User: A glutamate sits at the heart of this site, in a helix between an arginine and an aspartate. It belongs to a Salinibacter ruber transcriptional regulator with an XRE-family helix-turn-helix domain.

The target sequence, possibly just one domain: MPNPYDAGDYLSLEELGQLAKRRRREDGETQEDAAAALRVEQSNISRAESGRSNAKDVLFRLIRHYTELDVESEPHYRLVEK

The starting antibody Fv: VH: EVQLQQSGPVLVKPGASVKISCKASGYGSSESSFHWVRQSNGKSLEWIGRIRHHNGDTSYKHNFKDKASLTVDKSSSTAYMELHSLTSEDSAVYYCARDSFAYWGQGTTLTVSS VL: QAVVTQESALTTSPGETVTLTCRSSTGAVTEDQAANWVQEKPDHLFTGLIAGTSDRAPGVPARFSGSLIGDKAALTITGAQTEDEAIYFCALVFNKVWVFGGGTKLTVL

In silico complex, binder last:
């Protein structure tokens, strides 16, 4: 499936997880294949692809493994009416 | 819009090698793998292999490991498949495909004839 | 070596619901095999419809849906149209290798 996201986009952890999952499945790889490649347990891949906050390190590594992108966290500011 | 443009038809003799190109356009900053598939006699599809755009990592179906060599030029978003030691059994239409086979090139007809 | 099997031909009528199936020689089709569905129209016009069992590609009409039904992957066309007359291939993953089925010729009369 085409990636709807580009560099500069802001994604939730859930959206990052879906991106990683989509790219992994496109290459015909299982969660166990990804776990072997990253040297982690398969359950950590599952948590990462689900967007769990306690699996952020594994999720960012999945993004770097399957794409040419990296993840950068930045503060957000909300506009409000005067 | 995503487009995959393949190189033109090729006629070669047995034993030759050929290189087929697949140029992608319409992608942003993140590009998926290129997959290669062939269709013989307008019938069955055979997956040959894939190459990751970002790092050139390859995976092949076992029977194509010595037949095909995949490369990618990231800057031009162009994938290449080199086919070696061609026989008449390699005559087929060869396709590139991307994004879980959502987008396909127009095909490259390869004819191997004495 | 794994074999992927599809109906060779099916006939339907406009407005009818038709289901195409995709069987694996190794057993029941699983979610991990990431069933894909591809449409071939004349002349050699290939377009992806479904990936990852059920994910519809951009621009694909909502009448196309993918699922697992029993031991098979399935492509369901709800309210078939005359332009849906085509050959439909499924593909499954076996140990990082994609294997295509023989294709189903769908006729819409």
């Amino acid at each position: 499936m085409p990636n709807p996201y580009d560099a500069g986009d802001y994604l939730s952890l859930e959206e990052l997880g879906q991106l990683a999952k989509r790219r992994r499945r496109e290459d015909g790889e299982t969660q166990e294949d990804a776990a072997a490649a990253l040297r982690v347990e398969q359950s950590n891949i599952s948590r990462a692809e689900s967007g769990r906050s306690n699996a952020k390190d594994v999720l960012f590594r999945l993004i770097r493994h399957y794409t040419e992108l990296d993840v950068e966290s930045e503060p957000h500011y909300r506009l409000v009416e005067k | 819009e995503v487009q995959l443009q393949q190189s033109g038809p090729v006629l070669v003799k047995p034993g030759a090698s050929v290189k087929i190109s697949c140029k992608a356009s319409g992608y942003g900053s993140s590009e998926s793998s290129f997959h290669w598939v062939r269709q013989s006699n307008g019938k069955s599809l055979e997956w040959i292999g894939r190459i990751r755009h970002h790092n050139g990592d390859t995976s092949y179906k076992h029977n194509f490991k010595d037949k095909a060599s995949l490369t990618v030029d990231k800057s031009s978003s162009t994938a290449y498949m080199e086919l070696h030691s061609l026989t008449s059994e390699d005559s087929a239409v060869y396709y590139c495909a991307r994004d879980s086979f959502a987008y396909w090139g127009q095909g490259t007809t390869l004819t191997v004839s004495s | 070596q794994a074999v992927v099997t599809q109906e060779s031909a099916l006939t339907t009528s406009p407005g009818e619901t038709v289901t195409l199936t995709c069987r694996s020689s190794t057993g029941a089709v699983t979610e991990d095999q990431a069933a894909n569905w591809v449409q071939e129209k004349p002349d050699h016009l290939f377009t992806g419809l479904i990936a990852g069992t059920s994910d519809r590609a951009p621009g694909v009409p909502a009448r196309f849906s993918g699922s697992l039904i029993g031991d098979k992957a399935a492509l369901t066309i709800t309210g078939a149209q005359t332009e849906d007359e085509a050959i439909y291939f499924c593909a499954l993953v076996f140990n990082k290798v994609w294997v295509f089925g023989g294709g189903t010729k769908l006729t819409v009369l």

How do they meet?

Reply: All structures and binding effects here are computed, not measured. H: and L: mark the heavy and light chains, numbered sequentially, and unprefixed residues are the target's.

That glutamate is E26. Heavy-chain loops surround it and its neighbours R23, D27 and E29, and also reach the N-terminal tail and H65 to L69. The light chain meets the tail, R25, G28 and D33.

User: What does L:E31D do?

Reply: It is predicted to be beneficial and enters the working design. This CDR-L1 residue keeps its salt bridge and backbone hydrogen bond to R25 with a shorter side chain, so the contacts leave the gain unexplained.

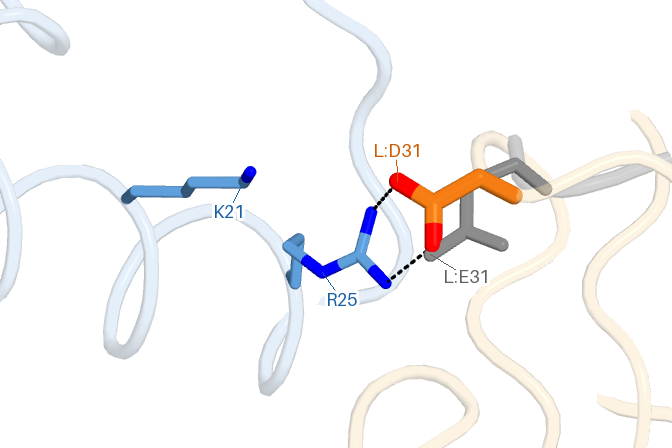
L:E31D near K21 and R25, with the old side chain gray, the new one orange and target residues blue. Here and below, any dashes link polar atoms that lie close in one sampled model; the text follows the consensus of the predictions, so the two can differ.

User: And H:S30K, in CDR-H1?

Reply: Predicted affinity is lower, so serine stays. It hydrogen-bonds to R23 and touches L69, whereas lysine lies against E68. H:E31 gains a salt bridge to R23, but H:S29 loses its hydrogen bonds to D6 and A7, which may be the greater cost.

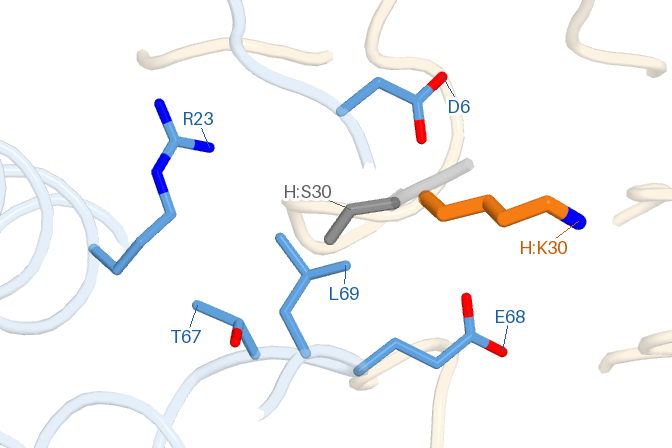
H:S30K with D6, R23, E68 and L69.

User: What about H:E31S + H:D99E?

Reply: The pair is predicted to be neutral and is not kept. In CDR-H3, H:D99 sits near the like-charged E26, while the longer glutamate forms a salt bridge with R23. H:S31 adds hydrogen bonds to the P4 and Y5 backbone. Bonds lost from H:S29 and H:S30 may cancel these gains.

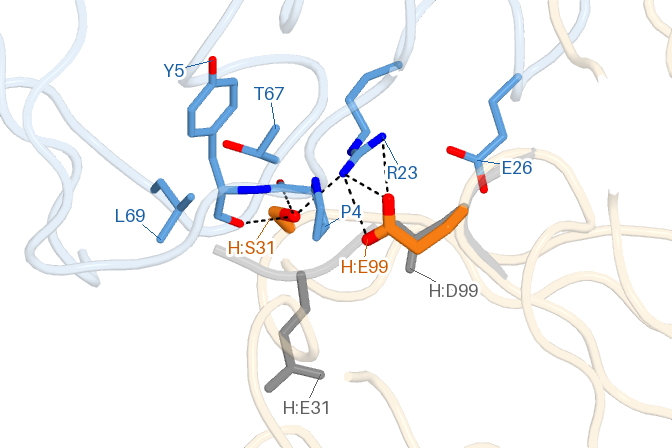
H:E31S + H:D99E near P4, Y5, R23 and E26, with the old binder laid onto the new pose.

User: How does H:D99Y + L:K96R fare?

Reply: The predicted effect is positive, and both changes carry forward. Tyrosine removes the negative charge beside E26, rests against M1, P4 and R22, and hydrogen-bonds to the P2 backbone. In CDR-L3, lysine only touches D33, while arginine forms a salt bridge there and a backbone bond with G28. Either change could be responsible. Meanwhile, H:S29 releases D6 and A7 as H:Y27 engages D6 and D9.

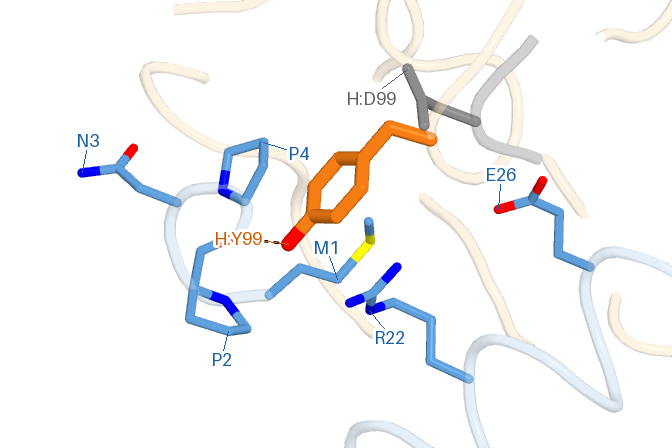
H:D99Y with M1, P2, P4, R22 and E26.

User: What happens with H:S33G + L:R96P?

Reply: Predicted affinity is much lower, and both are dropped. Glycine in CDR-H1 loses serine's hydrogen bonds to R23, E26 and D27. Proline, lacking both a charge and a backbone NH, gives up the D33 salt bridge and only grazes G28.

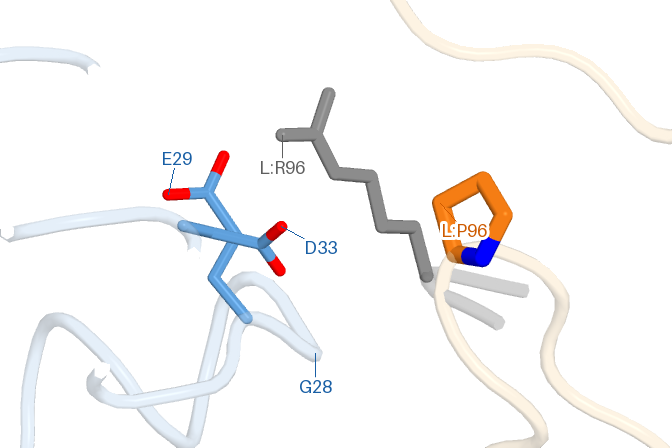
L:R96P with G28, E29 and D33.

User: And H:R50F + H:Y99S?

Reply: This is predicted to be deleterious, so the working design stands. Phenylalanine in CDR-H2 still touches D27 but cannot replace arginine's salt bridge to E29. Serine loses tyrosine's contacts with the tail and R22, probably because it is too small, and just brushes E26.

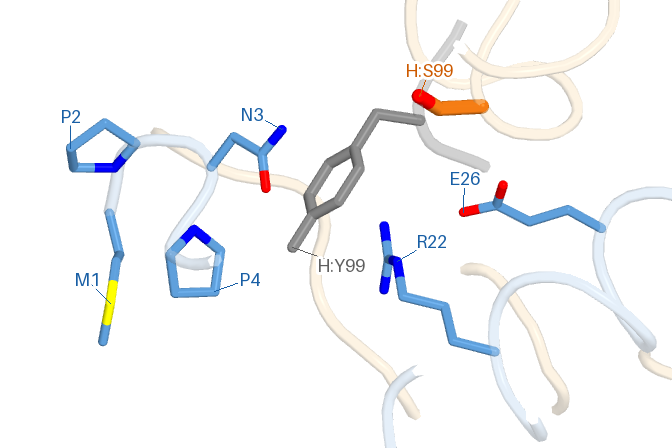
H:Y99S with M1, P2, P4, R22 and E26.

User: What does H:S32N + H:H54M give?

Reply: A strongly negative predicted effect, so neither stays. In CDR-H2, H:H54 hydrogen-bonds to the H65 backbone and lies along Y66, T67 and E68; methionine retains only E68. Asparagine trades serine's faint contacts with R23 and E26 for equally faint ones along H65 to E68.

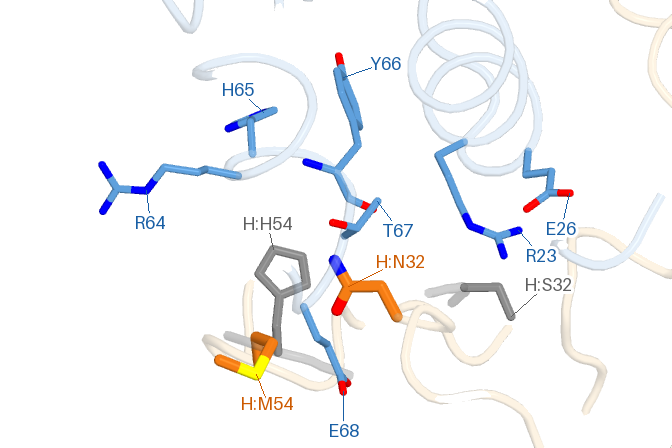
H:S32N + H:H54M with R23, E26 and H65 to E68.

User: And H:S32P + H:H54D at the same positions?

Reply: Predicted affinity is again far lower, and the pair is discarded. Proline rests against R23, but aspartate keeps only the contact with E68, a like charge. Both rounds suggest that histidine's polar ring suits this patch, though the changes at H:32 could share the blame.

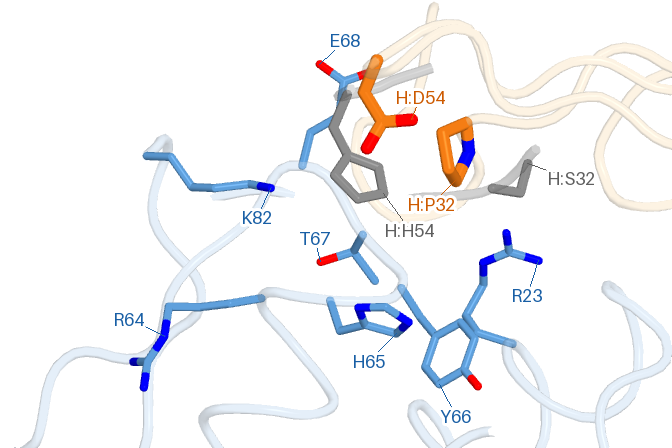
H:S32P + H:H54D with R23 and H65 to E68.

User: How about H:Y103P + L:A57I?

Reply: These are predicted to be strongly deleterious and are left out. Proline at the end of CDR-H3 loses tyrosine's contact with P4, and H:V2 leaves P4 too. Isoleucine in CDR-L2 loses alanine's light touch on M1. The tail appears less well held.

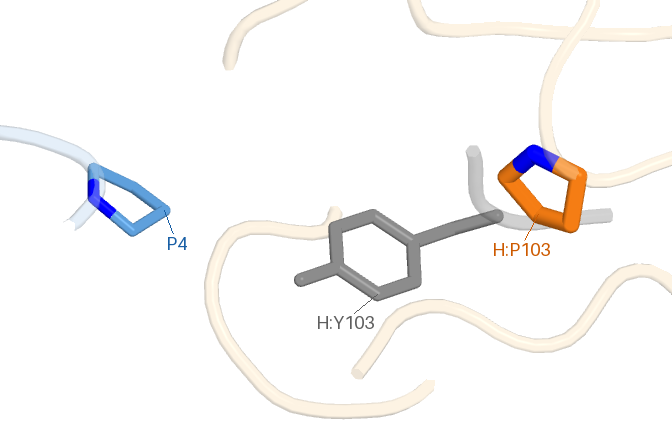
H:Y103P beside P4.

User: What comes of H:E31D + H:N55V?

Reply: The predicted effect is negative, so neither is adopted. H:E31 now contacts Y5, bonds to its backbone and forms a salt bridge with R22. Aspartate manages only a salt bridge to R23, perhaps for lack of reach. Valine in CDR-H2 loses asparagine's marginal contact with H65.

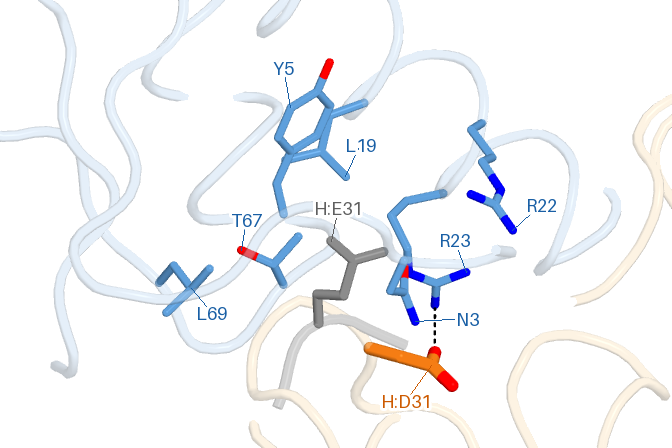
H:E31D with Y5, R22 and R23.

User: And H:S30D + H:R52D?

Reply: Predicted affinity is much lower, and both are rejected. The complex cannot be modelled reliably, so the new contacts are unknown. In the working design, H:S30 bonds to D6 and touches E68, while H:R52 in CDR-H2 forms salt bridges with D27 and E29. Aspartates would plausibly repel these acidic partners.

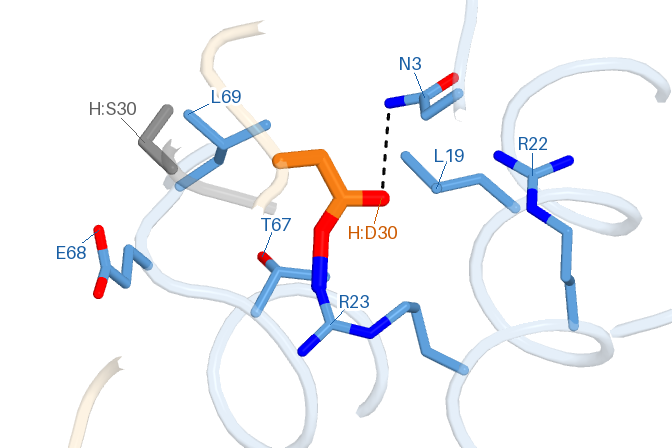
H:S30D with R23, E68 and L69.

User: What about H:G28L + H:Y103L?

Reply: The pair is predicted to be deleterious and is set aside. Leucine in CDR-H1 loses glycine's backbone bond to D6, perhaps by altering the loop's shape. Like proline earlier, leucine at H:103 fails to hold P4, hinting that an aromatic ring suits it.

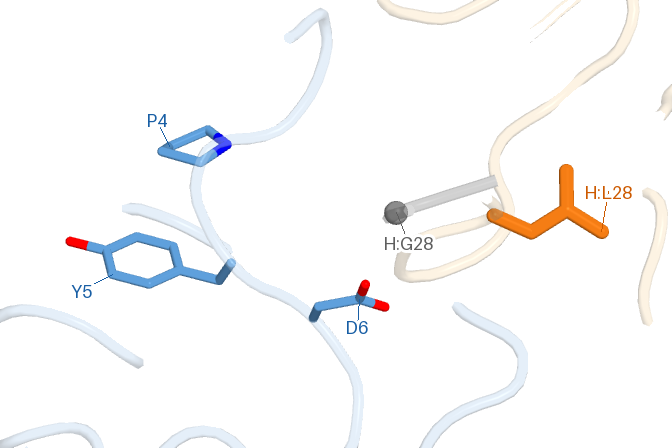
H:G28L with P4, Y5 and D6.

User: How does L:P58L do?

Reply: Its predicted effect is negative, so proline remains in CDR-L2. Proline sits against N3, whereas leucine only skims M1 and P2. The contacts of H:V2 with P4 and H:E31 with Y5 also disappear, suggesting that the rigid ring helps position the tail.

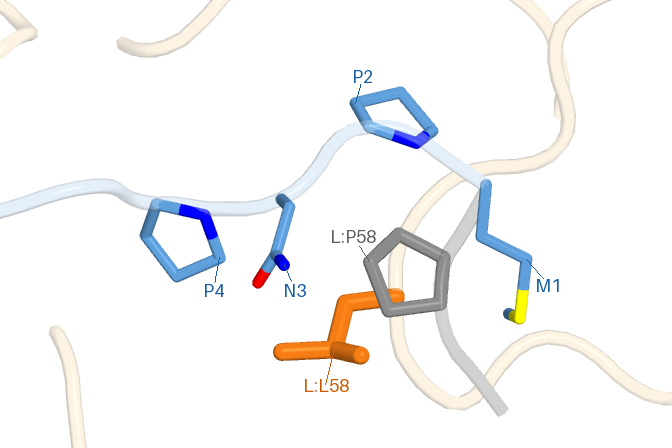
L:P58L with M1 to P4.

User: What about H:S30K + L:D55E?

Reply: Predicted affinity is higher, and both join the working design. Lysine gives up serine's bond to D6 but lies against E68 and L69, with a backbone bond to E68. Glutamate in CDR-L2 keeps aspartate's M1 contact and reaches R22 for a salt bridge.

H:S30K alone lowered predicted affinity earlier. The glutamate may supply the gain, or lysine may cost less now that the H:S29 bonds are already gone.

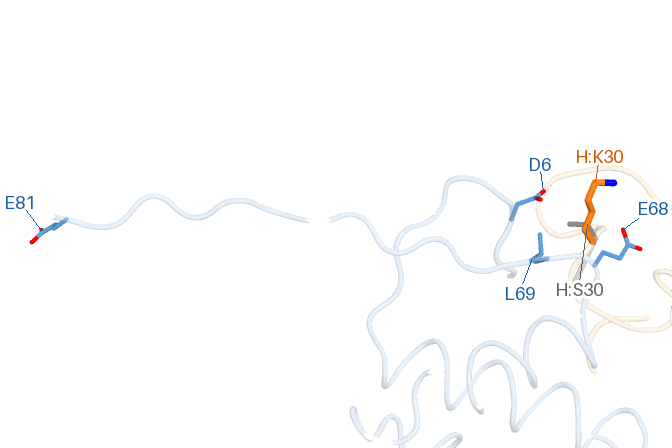
H:S30K with D6, E68 and L69.

User: And L:V93L + L:R96Y?

Reply: The predicted effect is strongly negative, so neither is kept. No dependable arrangement emerges to show the new contacts. Both existing CDR-L3 residues meet G28, where extra bulk may not fit, and tyrosine cannot form arginine's salt bridge with D33.

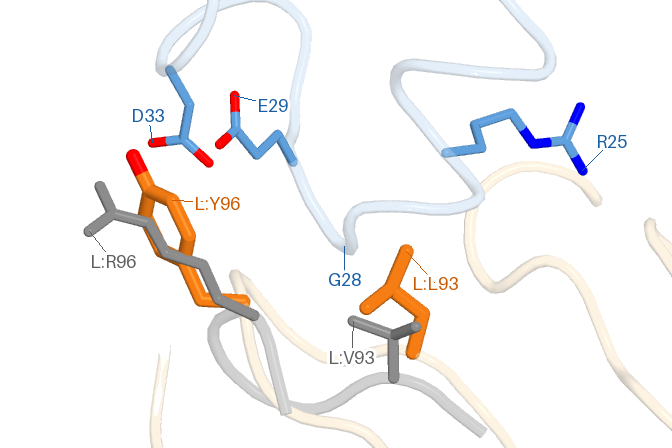
L:V93L + L:R96Y with R25, G28, E29 and D33.

User: What does H:K30Y + H:R50N do?

Reply: It is predicted to be highly deleterious and is dropped. Tyrosine leaves E68 and L69 for D6. Asparagine loses arginine's hold on D27 and E29, and H:H35 disengages from E26. As with phenylalanine, the missing positive charge at H:50 may matter.

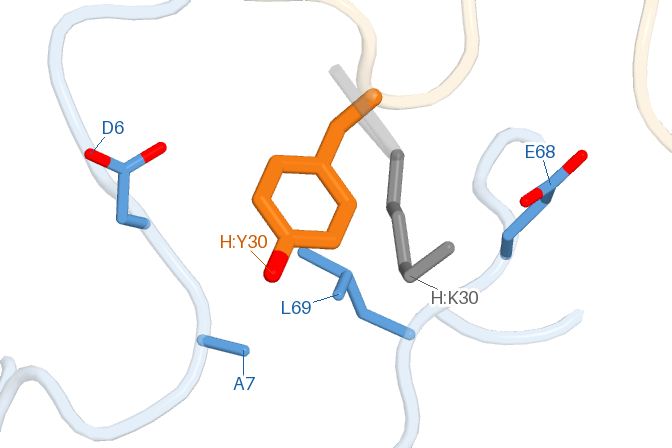
H:K30Y with D6, E68 and L69.

User: Which design comes out best overall?

Reply: The one carrying H:S30K + H:D99Y + L:E31D + L:D55E + L:K96R. Its predicted affinity is much higher than at the start, and its interface is modelled with confidence.

Its sequences: VH: EVQLQQSGPVLVKPGASVKISCKASGYGSKESSFHWVRQSNGKSLEWIGRIRHHNGDTSYKHNFKDKASLTVDKSSSTAYMELHSLTSEDSAVYYCARYSFAYWGQGTTLTVSS VL: QAVVTQESALTTSPGETVTLTCRSSTGAVTDDQAANWVQEKPDHLFTGLIAGTSERAPGVPARFSGSLIGDKAALTITGAQTEDEAIYFCALVFNRVWVFGGGTKLTVL

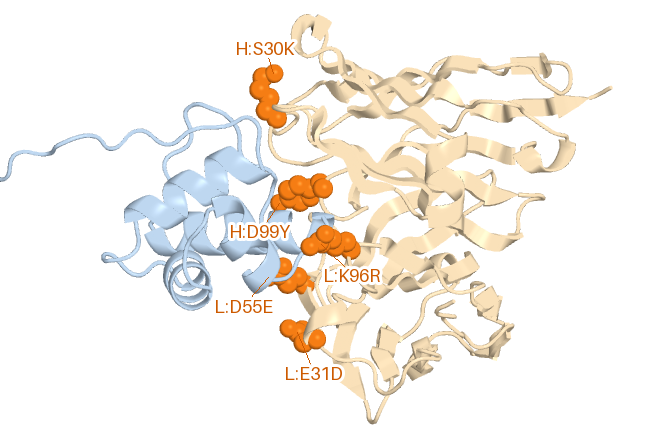
The whole final complex, target pale blue and binder pale orange, with side chains that differ from the start as orange spheres.

User: So what does this target want from a binder?

Reply: The predictions favor matched charges around the central helix: arginines at H:50 and H:52 for D27 and E29, arginine at L:96 for D33, aspartate at L:31 for R25, and glutamates at L:55 and H:31 for R22 and R23. Serine at H:33 bonds to D27, while H:H54 and H:K30 cover H65 to L69.

Along the tail they favor rings, namely H:Y99, H:Y103 and L:P58, plus glycine at H:28. They disfavor removing those rings or arginines, placing acids beside D27, E29 or E68, and adding bulk near the target's G28. Most of this evidence comes from paired changes, so individual preferences remain inferences.